Scientist: The target is a DUF305 domain-containing protein from Acinetobacter.

Target sequence: MSEQQSATTSNSNDSSEFYSLSTRAYMELTSRMHADMQINYTGNADIDFMRGMIPHHQVVVDMAKVALKYGYDPEVRMLAKNMILAQDIDIKVINAWLKRHFL

Starting minibinder: GVSKYDAMAILYDAIAKYIDAFDPDELIQLKAVVDRLFYRYVFEGDSDEITEEKLMDILKEYIDEETLKKQGKVFERIFDEFFDDLEEYKRRQ

All structures and binding effects discussed here are computed by a model, not measured.

Scientist: The binder's Leu27, in helix 2, rests against the target's Ile89 and Val93. Does p.Leu27His weaken or strengthen the predicted grip?

Colleague: It weakens it greatly, and the model no longer places the binder with confidence. A rigid, polar ring probably fits poorly against those two branched hydrocarbon side chains. We keep the starting design.

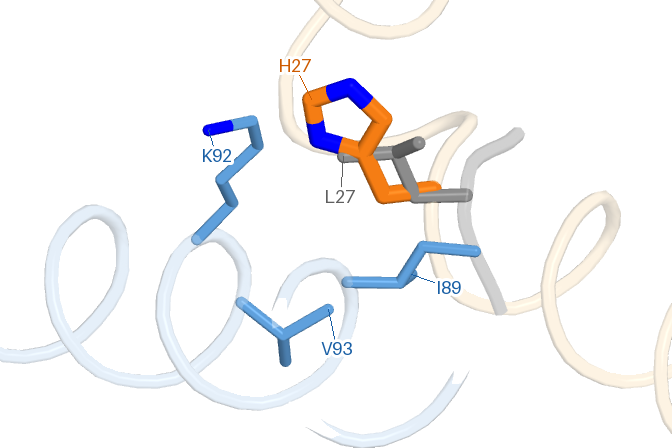
The p.Leu27His substitution near target Ile89, Lys92 and Val93, with the old side chain in gray, the new one in orange and target residues in blue. Here and below, any dashes link polar atoms that lie close in one sampled model; some don't hold up in repeat predictions, and the text doesn't count them.

Scientist: Further along that helix, binder Val34 touches target Leu85. What's the likely effect of p.Val34Trp?

Colleague: Likely a large loss in binding, with no reliable pose to inspect. My inference is that a space suited to valine cannot take tryptophan's double ring without pushing the helices apart. Valine stays.

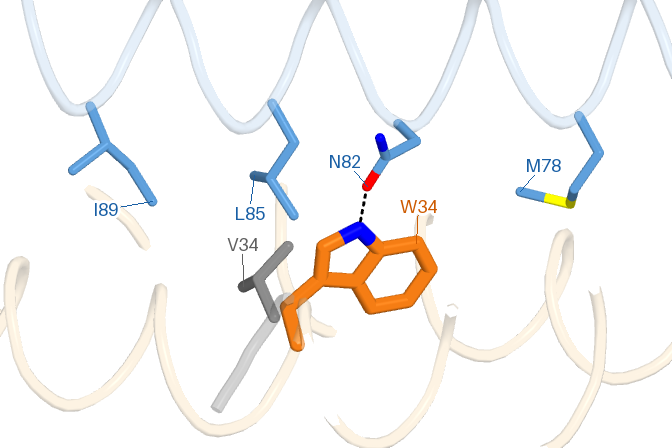
Close-up of p.Val34Trp with target Met78, Asn82, Leu85 and Ile89.

Scientist: In helix 1, binder Ala9 lies against target Lys81. Does the p.Ala9Asp variant outperform the best design so far?

Colleague: No, they are predicted to perform alike, so it isn't adopted. Aspartate adds a salt bridge to Lys81, while binder Ile19 gains target Leu85 and binder Leu27 loses target Val93. The charge pair may only repay the cost of stripping water from it, especially as binder Asp13 already pairs with that lysine.

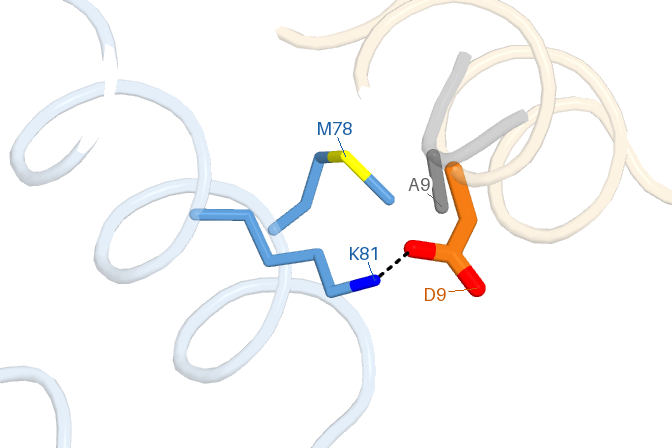
Close-up of p.Ala9Asp with target Met78 and Lys81.

Scientist: Binder Lys31, in helix 2, contacts target Ile89 and Asp90, forming a salt bridge with the latter. Is p.Lys31Val expected to loosen or tighten the grip?

Colleague: To loosen it, and the binder's position becomes uncertain. Lysine can lay its hydrocarbon stem along Ile89 and offer its charged tip to Asp90. Short, neutral valine presumably lacks both the reach and the attraction, so lysine remains.

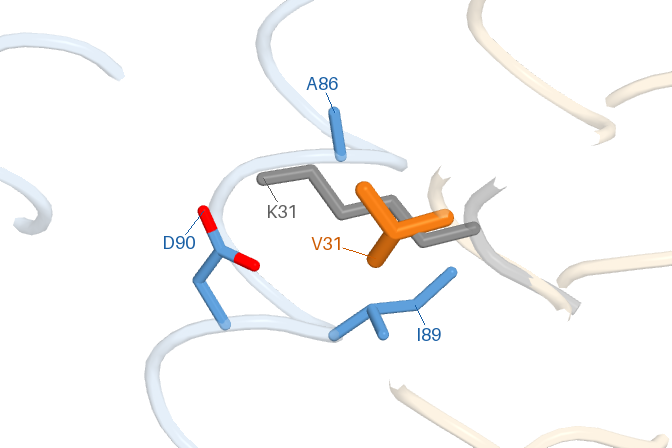
Close-up of p.Lys31Val with target Ala86, Ile89 and Asp90.

Scientist: Take that salt bridge from binder Asp13, in helix 1, to target Lys81. What would p.Asp13Trp probably do?

Colleague: Probably reduce binding. The tryptophan finds no lasting contact with the target, so the variant seems to give up a charge pair and get nothing for the added bulk. We keep aspartate.

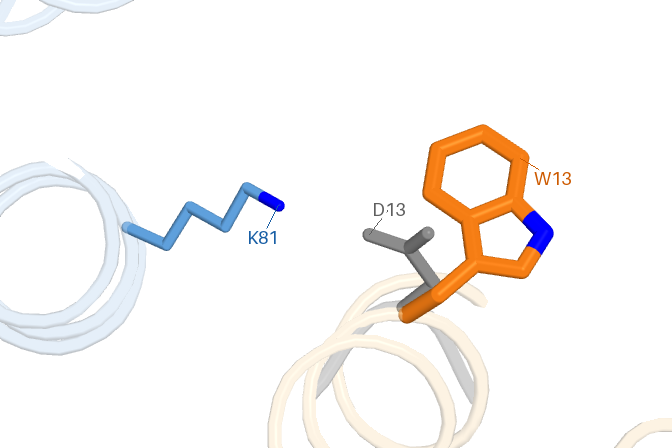
Close-up of p.Asp13Trp with target Lys81.

Scientist: Binder Pro24, early in helix 2, touches target Ala96. Does p.Pro24Val beat the best design so far?

Colleague: Yes, it outperforms in the prediction and becomes the best design so far. Valine reaches both Val93 and Ala96 on the target, and covering more of that nonpolar patch may explain the gain. Other contacts shift too. Binder Ala9 meets target Met78 and binder Asp13 fits closer to target Lys81, while binder Leu27 and Phe38 lose target Val93 and Asn82, respectively.

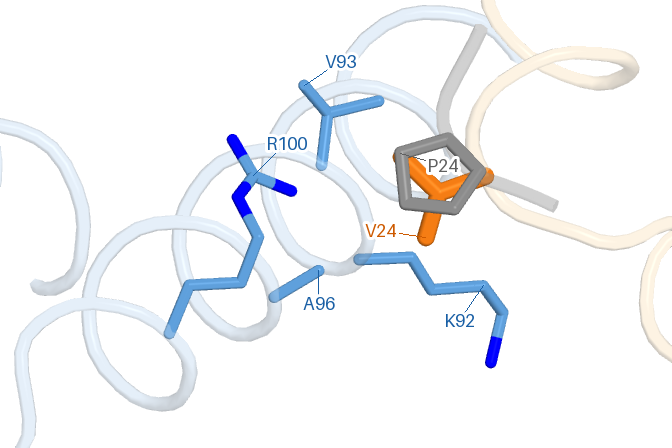
Close-up of p.Pro24Val with target Lys92, Val93, Ala96 and Arg100.

Scientist: Binder Phe38, in helix 2, now sits against target Met78 and Leu79. Would p.Phe38Met make the modelled grip weaker or stronger?

Colleague: Neither, the modelled grip is essentially unchanged. Methionine touches the same two residues, which suggests that a sizeable hydrophobic side chain is enough here, with or without a ring. Phenylalanine stays.

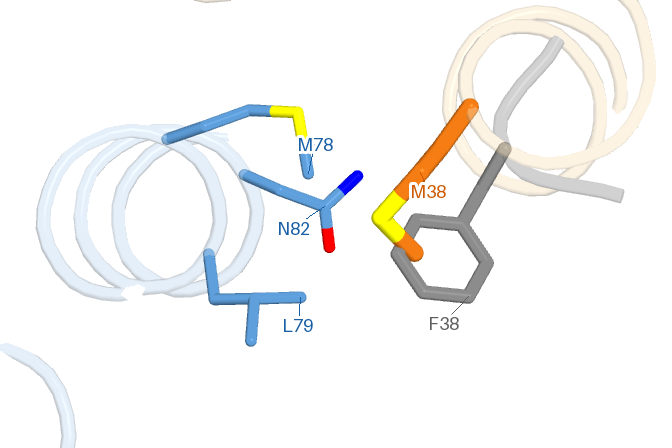
Close-up of p.Phe38Met with target Met78, Leu79 and Asn82.

Scientist: Binder Tyr12, in helix 1, spans target Met78, Lys81, Asn82 and Leu85, and hydrogen bonds to Asn82. What's the likely effect of p.Tyr12His?

Colleague: Likely a steep drop in binding, so tyrosine is retained. Histidine keeps the hydrogen bond and touches Asn82 and Leu85, but misses Met78 and Lys81. Binder Phe38 regains target Asn82, while binder Ala9 and Asp13 lose their close fit with target Met78 and Lys81. The hydrogen bond alone seems insufficient without tyrosine's larger ring.

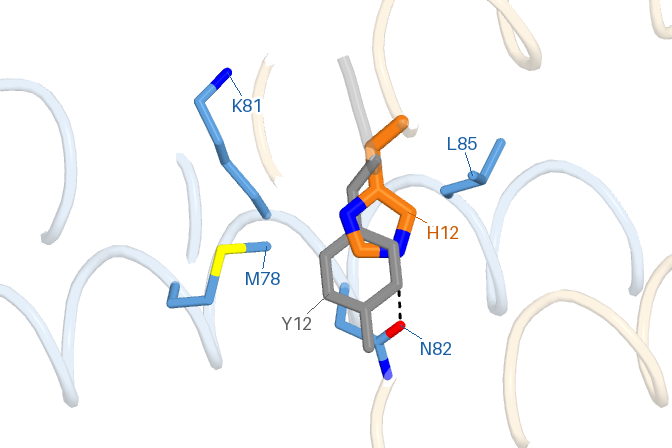
Close-up of p.Tyr12His with target Met78, Lys81, Asn82 and Leu85.

Scientist: In the best design so far, binder Leu27 touches target Ile89 and Lys92. Does the p.Leu27Gln variant bind better in the model?

Colleague: No, the two are predicted to bind about equally, and leucine stays. Glutamine holds on to Ile89 only, and binder Ile19 also loses target Lys92. So some polarity is tolerated here. Histidine's trouble may have been its rigid shape, although that variant still had Pro24 in the binder.

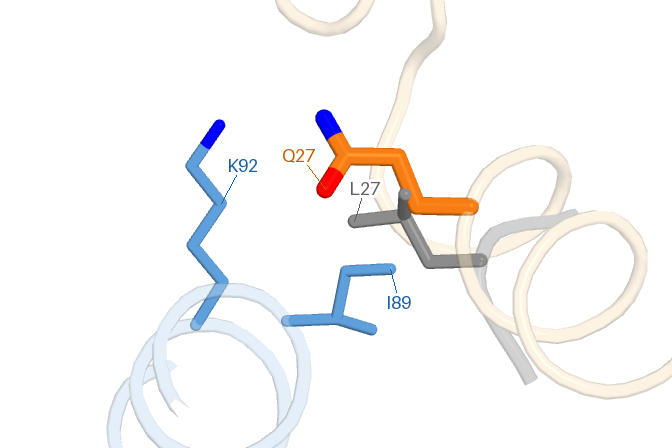
Close-up of p.Leu27Gln with target Ile89 and Lys92.

Scientist: Binder Ile19, in helix 1, leans on target Lys92. Does p.Ile19Lys strengthen or weaken the predicted hold?

Colleague: Neither, the predicted hold is much the same. The new lysine lies against target Asp88 instead, without forming a salt bridge. One modest contact apparently replaces another, and isoleucine is kept.

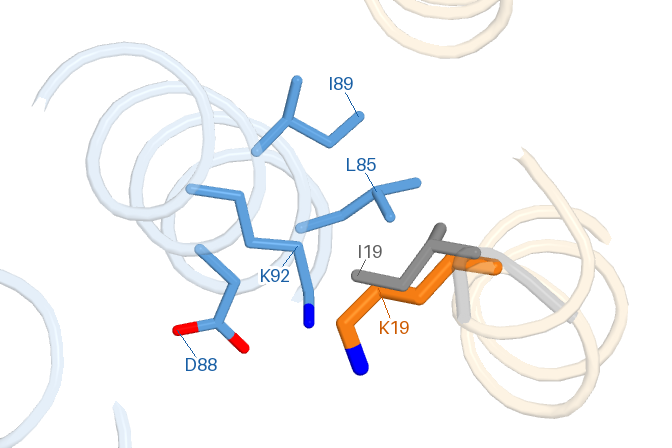
Close-up of p.Ile19Lys with target Leu85, Asp88, Ile89 and Lys92.

Scientist: Near the start of helix 1, binder Tyr5 covers target Pro74, Glu75 and Met78. What should we expect from p.Tyr5Arg?

Colleague: Expect a large loss in binding, and no dependable placement of the binder. Arginine could in principle pair with Glu75, but it probably cannot replace a flat aromatic face against proline and methionine. We keep tyrosine.

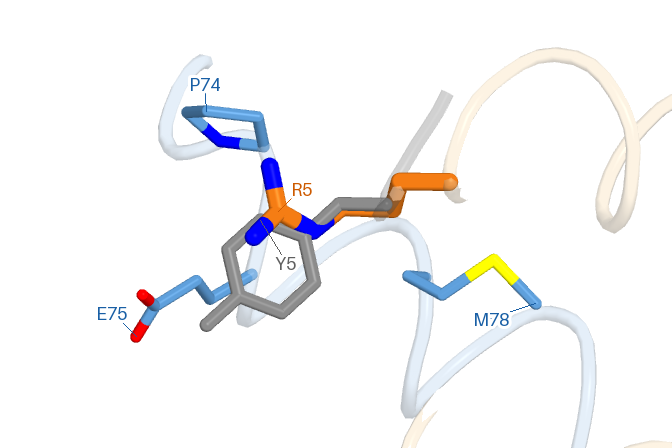
Close-up of p.Tyr5Arg with target Pro74, Glu75 and Met78.

Scientist: Back to binder Leu27, still against target Ile89 and Lys92. Does p.Leu27Tyr outperform the best design so far?

Colleague: No, it is predicted to underperform, so leucine remains. Tyrosine keeps both contacts and adds target Val93, so the contacts alone don't explain the loss. Taken with histidine and glutamine, it suggests that this position accommodates flexible, medium-sized chains better than rings.

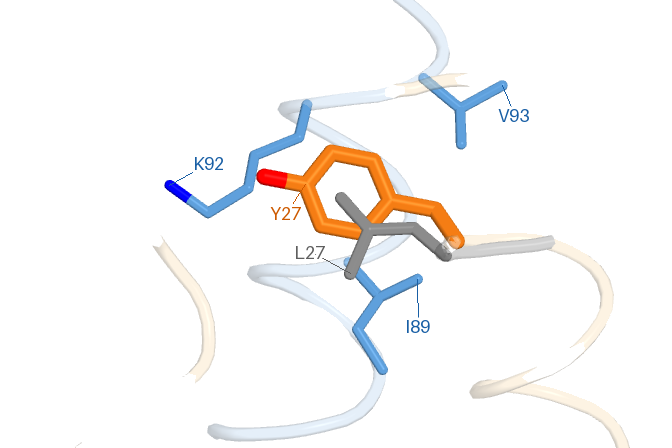
Close-up of p.Leu27Tyr with target Ile89, Lys92 and Val93.

Scientist: Binder Ala9 currently touches target Met78. Is the computed grip weaker or stronger with p.Ala9Gly?

Colleague: The computed grip is stronger, and this becomes the best design so far. Glycine only grazes target Met78 and Lys81. Binder Met8 loses Met78, while binder Ile19 gains target Asp88. Removing the methyl group might let helix 1 settle differently, but the contacts give no clear reason, and the larger aspartate was tolerated earlier.

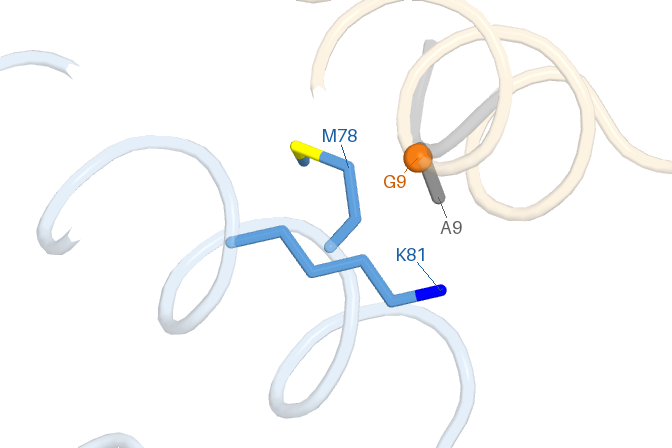
Close-up of p.Ala9Gly with target Met78 and Lys81.

Scientist: Binder Ile19 now lies against both Asp88 and Lys92 of the target. What's the likely effect of p.Ile19Arg?

Colleague: Likely a severe loss in binding. Arginine forms a salt bridge with Asp88, and binder Met8 regains target Met78, but the new positive charge also comes close to Lys92. Repulsion may outweigh the bridge. Lysine, tried before Gly9 entered the binder, showed no such close approach, which may be why it was tolerated. Isoleucine stays.

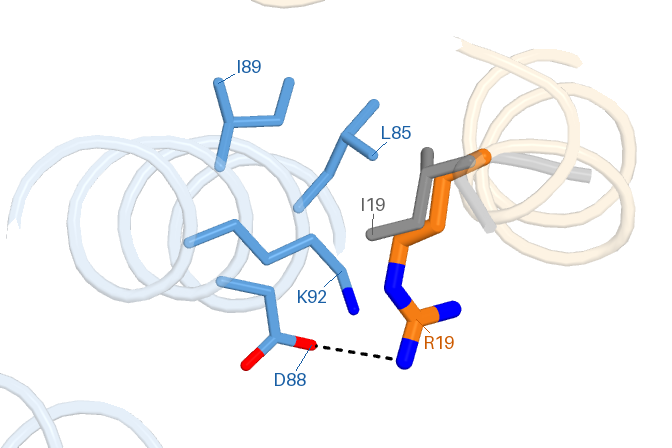
Close-up of p.Ile19Arg with target Leu85, Asp88, Ile89 and Lys92.

Scientist: Binder Tyr12 still touches target Met78, Lys81, Asn82 and Leu85, with its hydrogen bond to Asn82. Does p.Tyr12Ile improve on the best design so far?

Colleague: No, its predicted binding falls far short, and it isn't adopted. Isoleucine touches the same residues but cannot make the hydrogen bond, and binder Ile19 loses target Asp88. Histidine kept the bond without the coverage, and isoleucine does the reverse, so the site appears to need both.

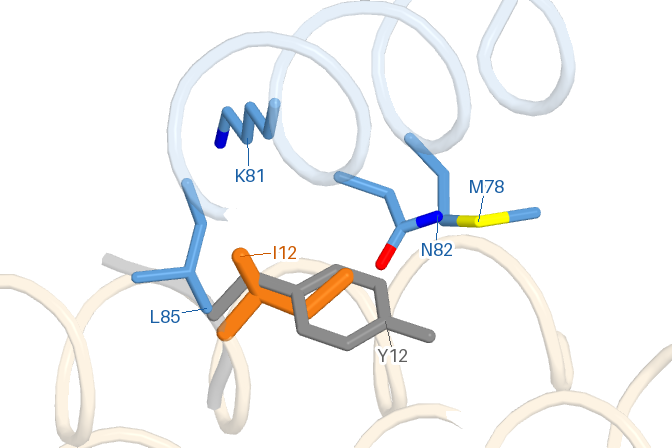
Close-up of p.Tyr12Ile with target Met78, Lys81, Asn82 and Leu85.

Scientist: And binder Tyr5, over target Pro74, Glu75 and Met78? Does p.Tyr5Glu weaken or strengthen the predicted grip?

Colleague: It weakens it. Glutamate reaches the same residues but brings a negative charge close to Glu75. Repulsion may contribute, though positive arginine also fared badly, so losing the ring is the likelier common cause. Tyrosine remains.

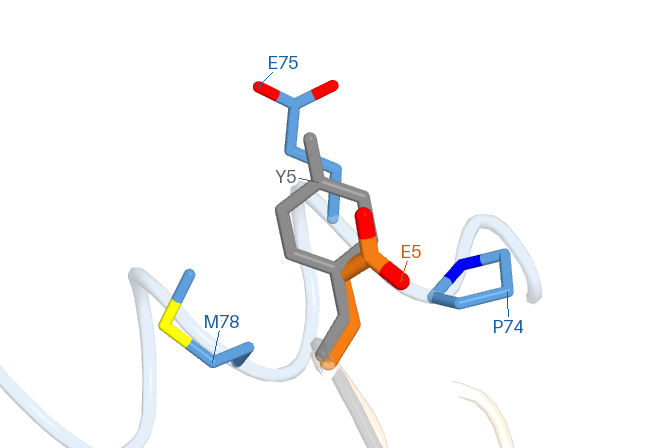
Close-up of p.Tyr5Glu with target Pro74, Glu75 and Met78.

Scientist: Binder Tyr39 is in helix 2 and binder Asp48 is in a loop, and neither has a persistent contact with the target. What's the likely effect of p.Tyr39Lys/p.Asp48Gly?

Colleague: Likely a gain in binding, which makes this the best design so far. Neither new residue holds a contact with the target, but binder Tyr5 gains a hydrogen bond to target Glu75. The effect may be indirect, through the binder's shape or its less negative charge. Since the substitutions arrive together, neither can be given the credit.

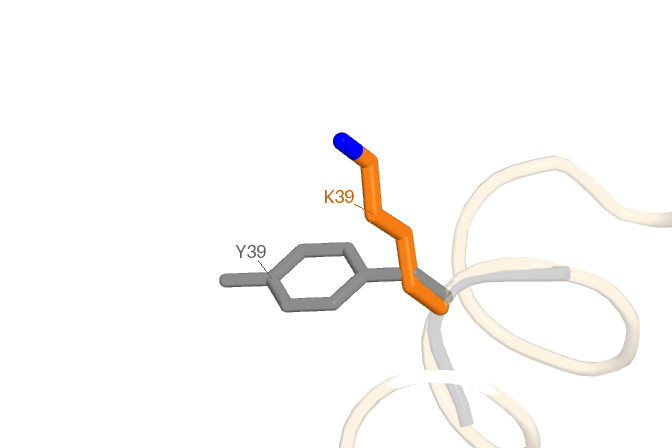
Close-up of p.Tyr39Lys, with no target residue near enough to be drawn.

Scientist: In this design, binder Tyr12 has the same contacts with target Met78, Lys81, Asn82 and Leu85, hydrogen bond included. Does p.Tyr12Ile outperform it?

Colleague: No, it underperforms in the prediction, though less drastically than before. Isoleucine loses both the hydrogen bond and Met78, which binder Met8 now touches. Binder Ile19 loses target Asp88 and Ile89, and binder Lys31 also loses Ile89. Tyrosine may therefore help to seat both helices, and it stays.

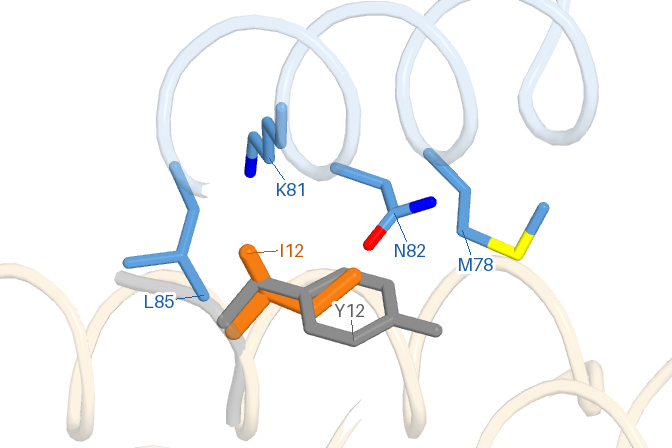
Close-up of p.Tyr12Ile in the design carrying Lys39 and Gly48, with target Met78, Lys81, Asn82 and Leu85.

Scientist: Which design is best overall?

Colleague: The one carrying p.Ala9Gly/p.Pro24Val/p.Tyr39Lys/p.Asp48Gly. It is predicted to bind far better than the starting design, and its interface is modelled with confidence.

Final sequence: GVSKYDAMGILYDAIAKYIDAFDVDELIQLKAVVDRLFKRYVFEGDSGEITEEKLMDILKEYIDEETLKKQGKVFERIFDEFFDDLEEYKRRQ

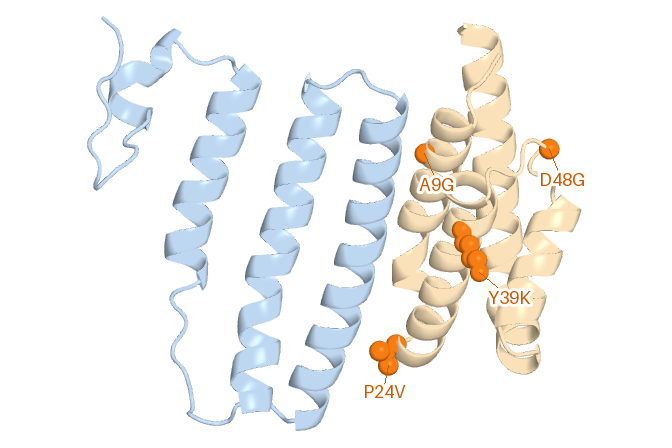
The whole final complex, with the target in pale blue, the binder in pale orange and side chains that differ from the start as orange spheres.

Scientist: So what does this target want from a binder?

Colleague: The predictions favor two helices lying along the target's helical surface from Pro74 to Ala96. They favor tyrosine at binder position 5, covering target Pro74, Glu75 and Met78, and at position 12, combining broad contact with a hydrogen bond to target Asn82.

Around those, they favor hydrophobic side chains of fitting size: binder Val24 against target Val93 and Ala96, binder Val34 against target Leu85, and phenylalanine or methionine at 38 against target Met78 and Leu79. Position 27 takes leucine or glutamine, and glycine does best of those tried at 9. Binder Lys39 and Gly48 are favored as a pair, without direct contacts.

The predictions also favor keeping the salt bridges from binder Asp13 to target Lys81 and from binder Lys31 to target Asp90. Binder Asp20 pairs with target Lys92, and binder Ile15 and Val42 touch target Leu85 and Met78, but these were never varied.

They count against charged residues at binder position 5, histidine or isoleucine at 12, rings at 27, tryptophan at 13 or 34, valine at 31, and arginine at 19 beside target Lys92. Neither added salt bridge improves predicted binding, so a new charge needs to be judged with all its neighbors in view.